The target is recombination protein RecR.

Target sequence: MNKGLEKFYELVEAFESLPTIGKKSALRLAYHIVMNDNYCGIKIAHSIENALKNITKCSRCGSMSEHEICEFCLDENRDNEKLCIVQSAKDIFVIEDSNQFDGRYFVIEELDQDVLDSLQRFILNNGVKTILFAITPSIANDAFILFIEDKLKDFDIKFTKIAQGVPTGVSLENVDILSLSKAIQSKVEI

Starting minibinder sequence: QNFPPLFEALAEFFQELSSGAPPDDDELDERASQAISEIFPGEDSPELFRRLKRLLKEYYREAIRQ

All structures and binding outcomes here are computed predictions, and none comes from an experiment.

## Trial 1

Binder F14, in helix 1, rests against target I139. Is predicted binding worse or better with F14->Y?

Better, and the variant becomes the template, the design on which further mutations are made. Y14 keeps an aromatic ring against target I139. Its added hydroxyl has no evident partner on the target, so the contacts do not explain the gain.

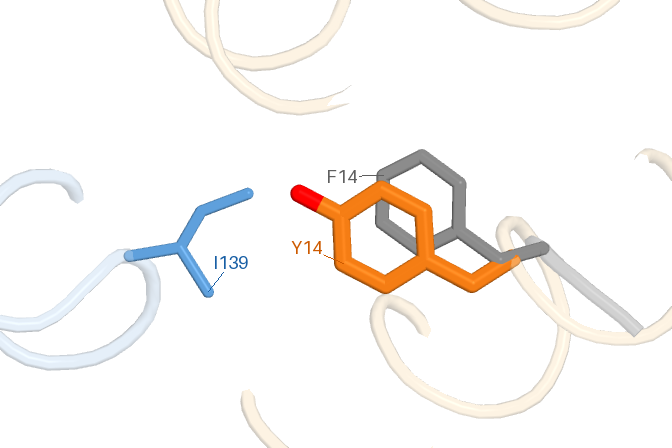
Binder F14->Y beside target I139, with the old side chain gray, the new one orange and the target blue. Only one of the repeated predictions is pictured each time, with dashes for its possible hydrogen bonds; some don't hold up in repeat predictions, and the text doesn't count them.

## Trial 2

Binder P4 and E47 have no stable contacts with the target, while Y59 lies against target S138 and I139 and hydrogen-bonds to their backbone and to D142. Does combining P4->S, E47->R and Y59->R hurt predicted binding?

No, it helps, and all three mutations enter the template. S4 touches target E110 and hydrogen-bonds to the L111 backbone. R47 forms salt bridges with target E149 and D150, and R59 forms one with D142 while still touching I139. Binder N2, F7 and A11 gain contacts, though L56 loses target I139.

Serine supplies the backbone NH that proline lacks, and the arginines complement an acidic target helix. Either effect could contribute, but this trial cannot separate them.

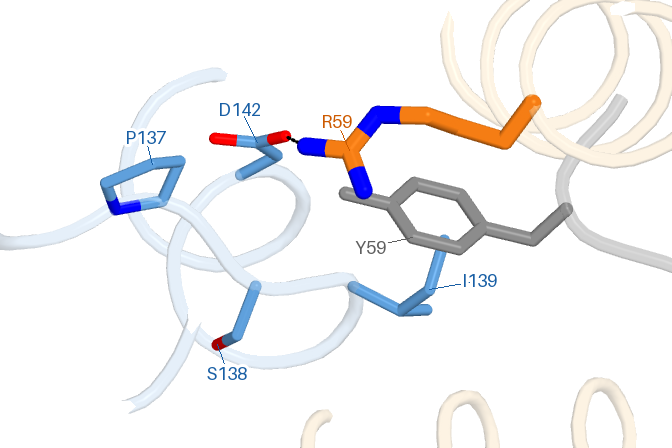
Binder Y59->R with target P137, S138, I139 and D142.

## Trial 3

Binder F7 nestles among target L111, A140, A143, F144 and F147. Binder E8 grazes target A140, and L55 lies against target D142, A143 and L146. Would the binder be expected to bind better or worse after F7->M, E8->W and L55->H?

Much worse, so the template stays. M7 reaches only target A140, and W8 has no lasting contact. H55 hydrogen-bonds to the target I139 backbone but leaves A143, and the binder's first three residues lose hydrogen bonds. Removing the ring from a hydrophobic patch is a plausible cause, though the other mutations may share the blame.

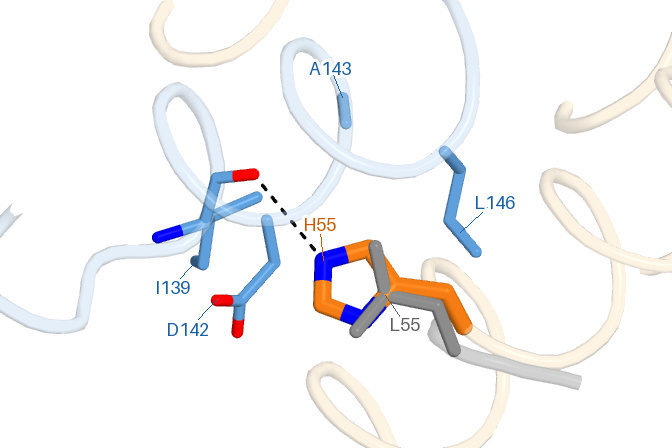
Binder L55->H with target I139, D142, A143 and L146.

## Trial 4

Binder R51, in helix 3, leans on target L146 and forms a salt bridge with E149. Does the R51->K variant enhance predicted binding?

No, it is essentially unaltered, and the template keeps arginine. K51 preserves both interactions, probably because lysine also offers a hydrocarbon stem with a positive tip.

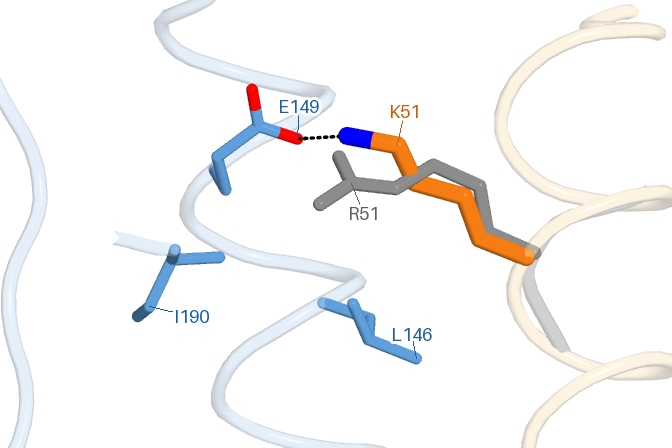
Binder R51->K with target L146, E149 and I190.

## Trial 5

Binder R47, also in helix 3, pairs with target E149 and D150. How would you characterise the outcome of R47->E?

Predicted binding is about unchanged, and the template stands. E47 makes no persistent contact with the target, so these salt bridges appear dispensable. The reversal suggests that the gain in trial 2 owes more to P4->S, Y59->R or both.

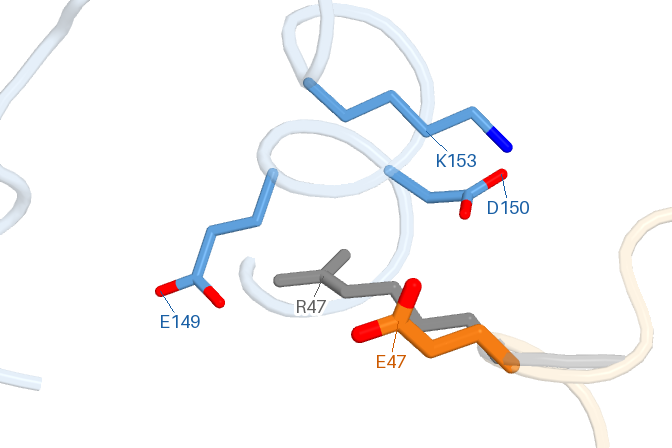
Binder R47->E with target E149, D150 and K153.

## Trial 6

Binder loop residue E43 forms a salt bridge with target K151 but sits near the like charge of D150. Is modelled binding worse or better with E43->Q?

Neither, and the mutation is not kept. Q43 hydrogen-bonds to target K151 and touches F147. Relief from repulsion may offset the lost salt bridge, or the position may simply matter little.

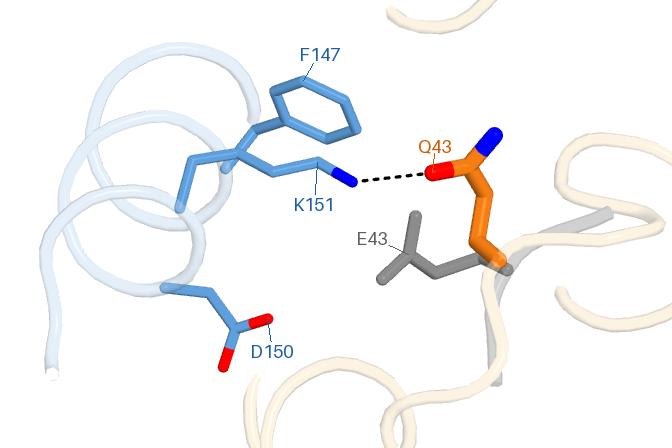
Binder E43->Q with target F147, D150 and K151.

## Trial 7

Binder F7 covers the hydrophobic patch around target F144, E43 pairs with target K151, and L52 meets target A143 and L146. Does combining F7->L, E43->M and L52->W hurt predicted binding?

Yes, it hurts greatly, and the template is retained. L7 only brushes target A140, and M43 has no settled partner. W52 contacts target A143, L146 and F147 and hydrogen-bonds to the A143 backbone. Leucine may underfill the space left by the ring, while tryptophan may be too bulky for its site, but neither effect is isolated.

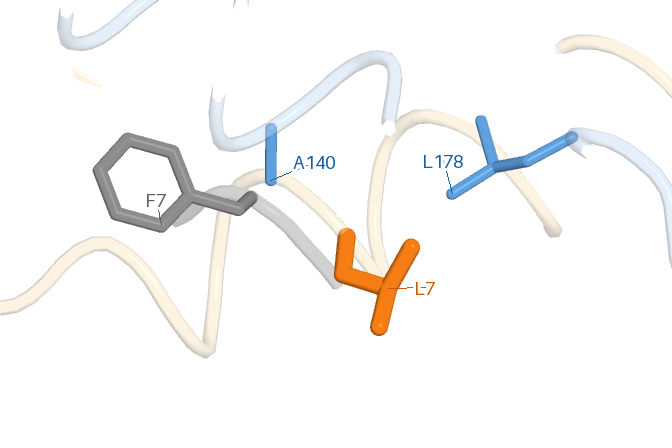
Binder F7->L with target A140 and L178, the old binder overlaid on the new pose.

## Trial 8

Binder Q1 shares a backbone hydrogen bond with target Q113, S45 hydrogen-bonds to target D150, and L55 sits against target D142, A143 and L146. Would binding be better or worse after Q1->H, S45->Q and L55->W?

Far worse, by prediction, and none is carried forward. H1 and Q45 merely skim the target, and W55 trades target A143 for I139. Binder S4 loses its backbone pairing with target L111, and the salt bridge from binder E43 and one from R47 disappear. A large ring at position 55 may unseat the binder, although the hydrogen bonds lost at positions 1 and 45 could also matter.

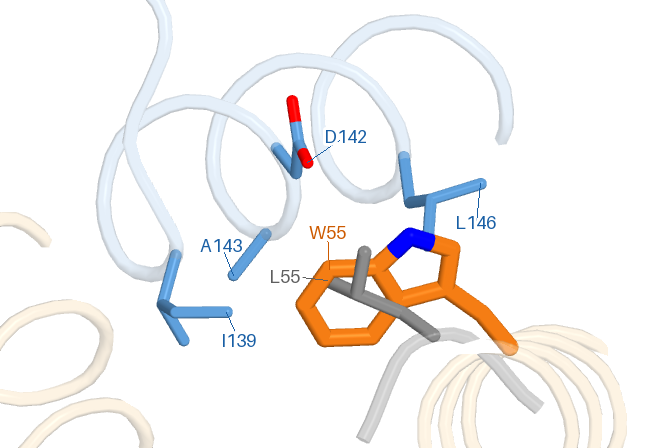
Binder L55->W with target I139, D142, A143 and L146.

## Trial 9

Binder E8 lightly touches target A140, E43 pairs with target K151, and L48 rests on target L146, F147 and D150. Does the variant with E8->N, E43->M and L48->Y enhance computed binding?

No, it stays much the same, and the template is kept. N8 still grazes target A140, and M43 touches target F147. Y48 retains leucine's partners and adds a hydrogen bond to the target A143 backbone. Elsewhere, binder L10 and L56 gain packing while F40, L52 and L55 lose some, so gains and losses may cancel.

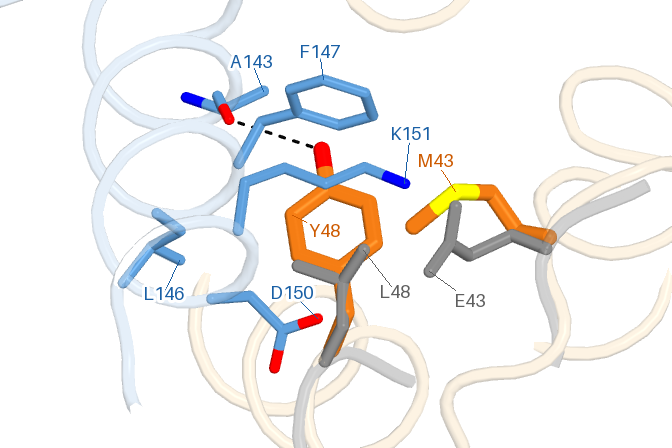
Binder L48->Y and E43->M with target A143, L146, F147, D150 and K151.

## Trial 10

Binder R61, in helix 3, has no sustained contact with the target. How would you characterise the outcome of R61->N?

Predicted binding is essentially unchanged, and the template keeps R61. N61 does not engage the target either, which probably explains the indifference.

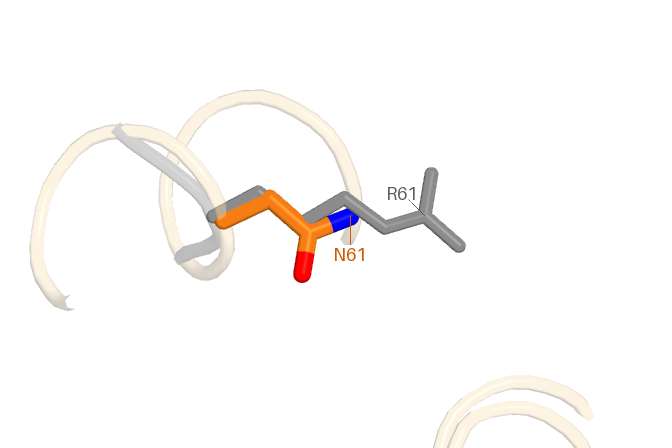
Binder R61->N, with no target residue near enough to draw.

## Trial 11

Binder F3 lies against target L111, D112 and F147 and pairs with the L111 backbone. Binder S45 hydrogen-bonds to target D150, and R51 engages target L146 and E149. Is predicted binding worse or better with F3->Y, S45->A and R51->E?

Much worse, so the template stands. Y3 now touches target A140 instead, while A45 and E51 hold no contacts. Binder S4 loses its backbone pairing, and R47 its salt bridges. Placing a negative charge near target E149 and removing the hydroxyl that meets D150 are both plausible causes, but this trial alone cannot assign blame.

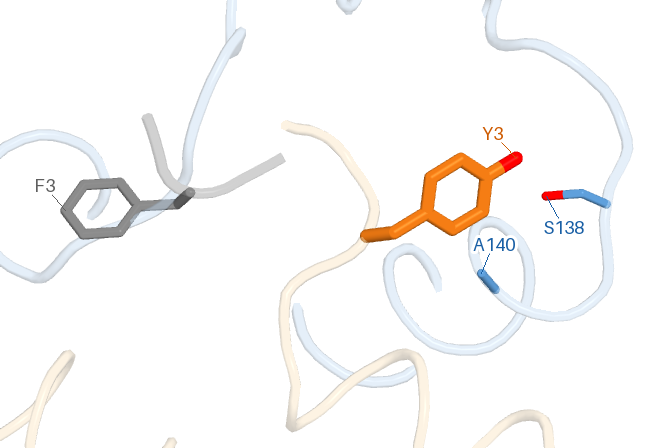
Binder F3->Y with target S138 and A140, the old binder overlaid on the new pose.

## Trial 12

Binder A21, in a loop, and S37, in helix 2, make no regular contact with the target, whereas R47 bridges target E149 and D150. Does combining A21->P, S37->A and R47->L hurt modelled binding?

No, it is essentially unchanged, and the mutations are left behind. None of the new residues engages the target. As in trial 5, the salt bridges from position 47 seem to add little.

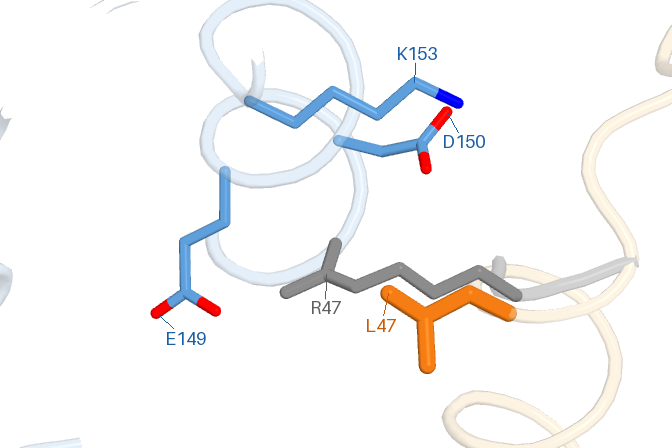
Binder R47->L with target E149, D150 and K153.

## Trial 13

Binder F3 contacts target L111, D112 and F147, with a backbone hydrogen bond to L111. Would the binder bind better or worse after F3->Y alone?

Neither, as binding is predicted to be similar, and the template keeps F3. Y3 preserves those contacts and adds a hydrogen bond to target Q113, to no clear benefit. The drop in trial 11 therefore probably reflects S45->A, R51->E or the mutations acting together.

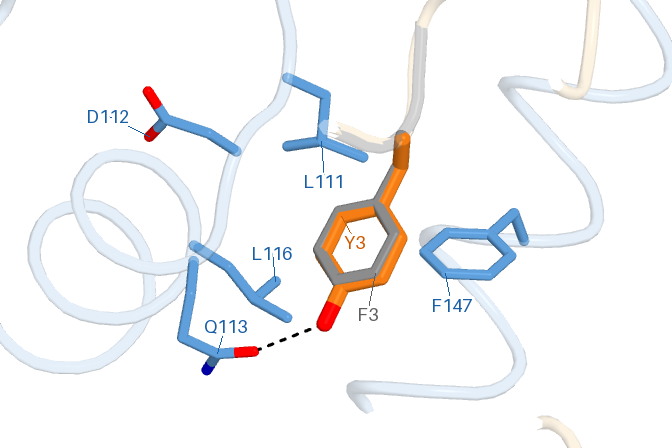
Binder F3->Y with target L111, D112, Q113, L116 and F147.

## Trial 14

Binder R47 pairs with target E149 and D150, L48 touches target L146, F147 and D150, and L52 meets target A143 and L146. Does the variant with R47->K, L48->F and L52->F enhance predicted binding?

No, it reduces it sharply, and the template stays. K47 loses the salt bridges, F48 loses target L146, and F52 adds target F147. Position 47 tolerates other replacements, and position 48 accepts a ring in trial 9. Suspicion thus falls on bulk at position 52, also present in trial 7, or on crowding between two rings a helical turn apart.

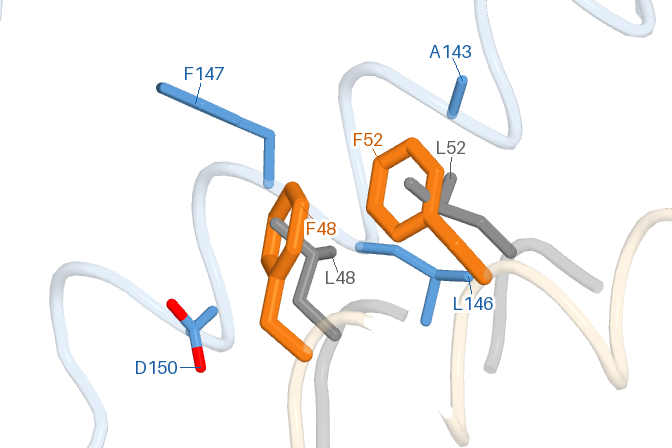
Binder L48->F and L52->F with target A143, L146, F147 and D150.

## Trial 15

Binder S4 touches target E110 and hydrogen-bonds to the L111 backbone through both its own backbone and its hydroxyl. How would you characterise the outcome of S4->A?

Computed binding is about unchanged, and serine remains in the template. A4 still touches target E110 but loses the hydrogen bonds, so they appear inessential. If P4->S helps in trial 2, removing proline may matter more than adding serine.

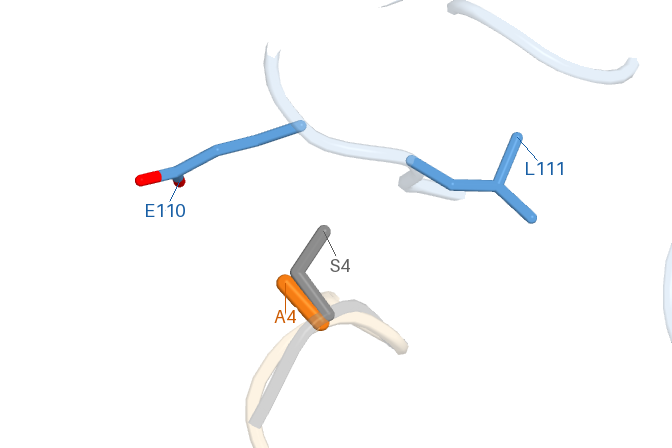
Binder S4->A with target E110 and L111.

## Trial 16

Binder Q1 pairs with the backbone of target Q113. Binder Y14 and R59 both rest on target I139, and R59 also forms a salt bridge with target D142. Is predicted binding worse or better with Q1->F, Y14->M and R59->Q?

Far worse, and the template is retained. The binder shifts on the target, with F1 meeting target F147 while binder N2 and F3 lose their hydrogen bonds. M14 disengages, and Q59 keeps target I139 but lacks the salt bridge. The new ring may draw the N-terminus out of place, or the hold around target I139 and D142 may loosen, and the two cannot be told apart here.

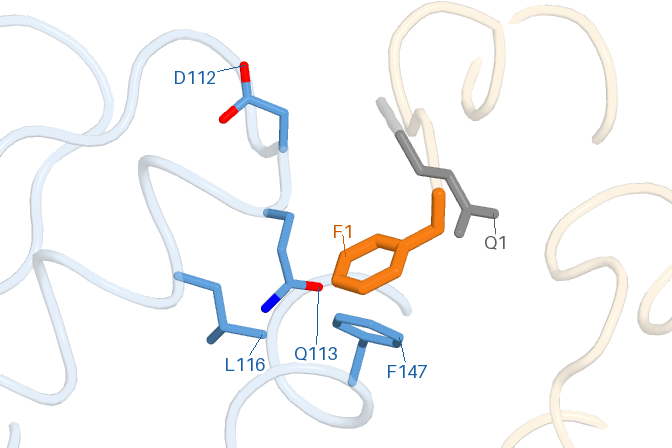
Binder Q1->F with target D112, Q113, L116 and F147.

## The resulting design

The best design is the template from trial 2, carrying P4->S, F14->Y, E47->R and Y59->R. It is predicted to bind far better than the starting design, and its interface is modelled with confidence.

Final sequence: QNFSPLFEALAEFYQELSSGAPPDDDELDERASQAISEIFPGEDSPRLFRRLKRLLKERYREAIRQ

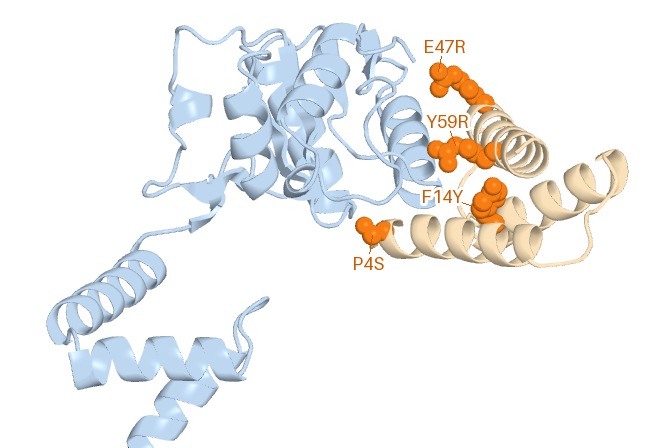
The whole final complex, with the target pale blue, the binder pale orange and side chains that differ from the start as orange spheres.

The predictions favor a closely fitted hydrophobic centre. In binder helix 1, that means phenylalanine or tyrosine at position 3 against target L111 and F147, phenylalanine at 7 over the patch around target F144, and tyrosine at 14 against target I139. In helix 3, leucines at 48, 52 and 55 line the target helix around A143, L146 and F147, although 48 can also accept tyrosine.

Around this centre, the favored designs pair the binder's N-terminal backbone with target L111 and Q113. They also place arginine or lysine at 51 by target E149, arginine at 59 by target D142, and serine at 45 by target D150. Binder positions 43, 47 and 61 are tolerant, and alanine serves about as well as serine at 4.

The predictions disfavor losing the ring at binder position 7, adding rings at 1, 52 or 55, and removing the positive charge at 51 or 59. Each of these cautions rests on combined mutations, so each marks a likely risk rather than an isolated effect.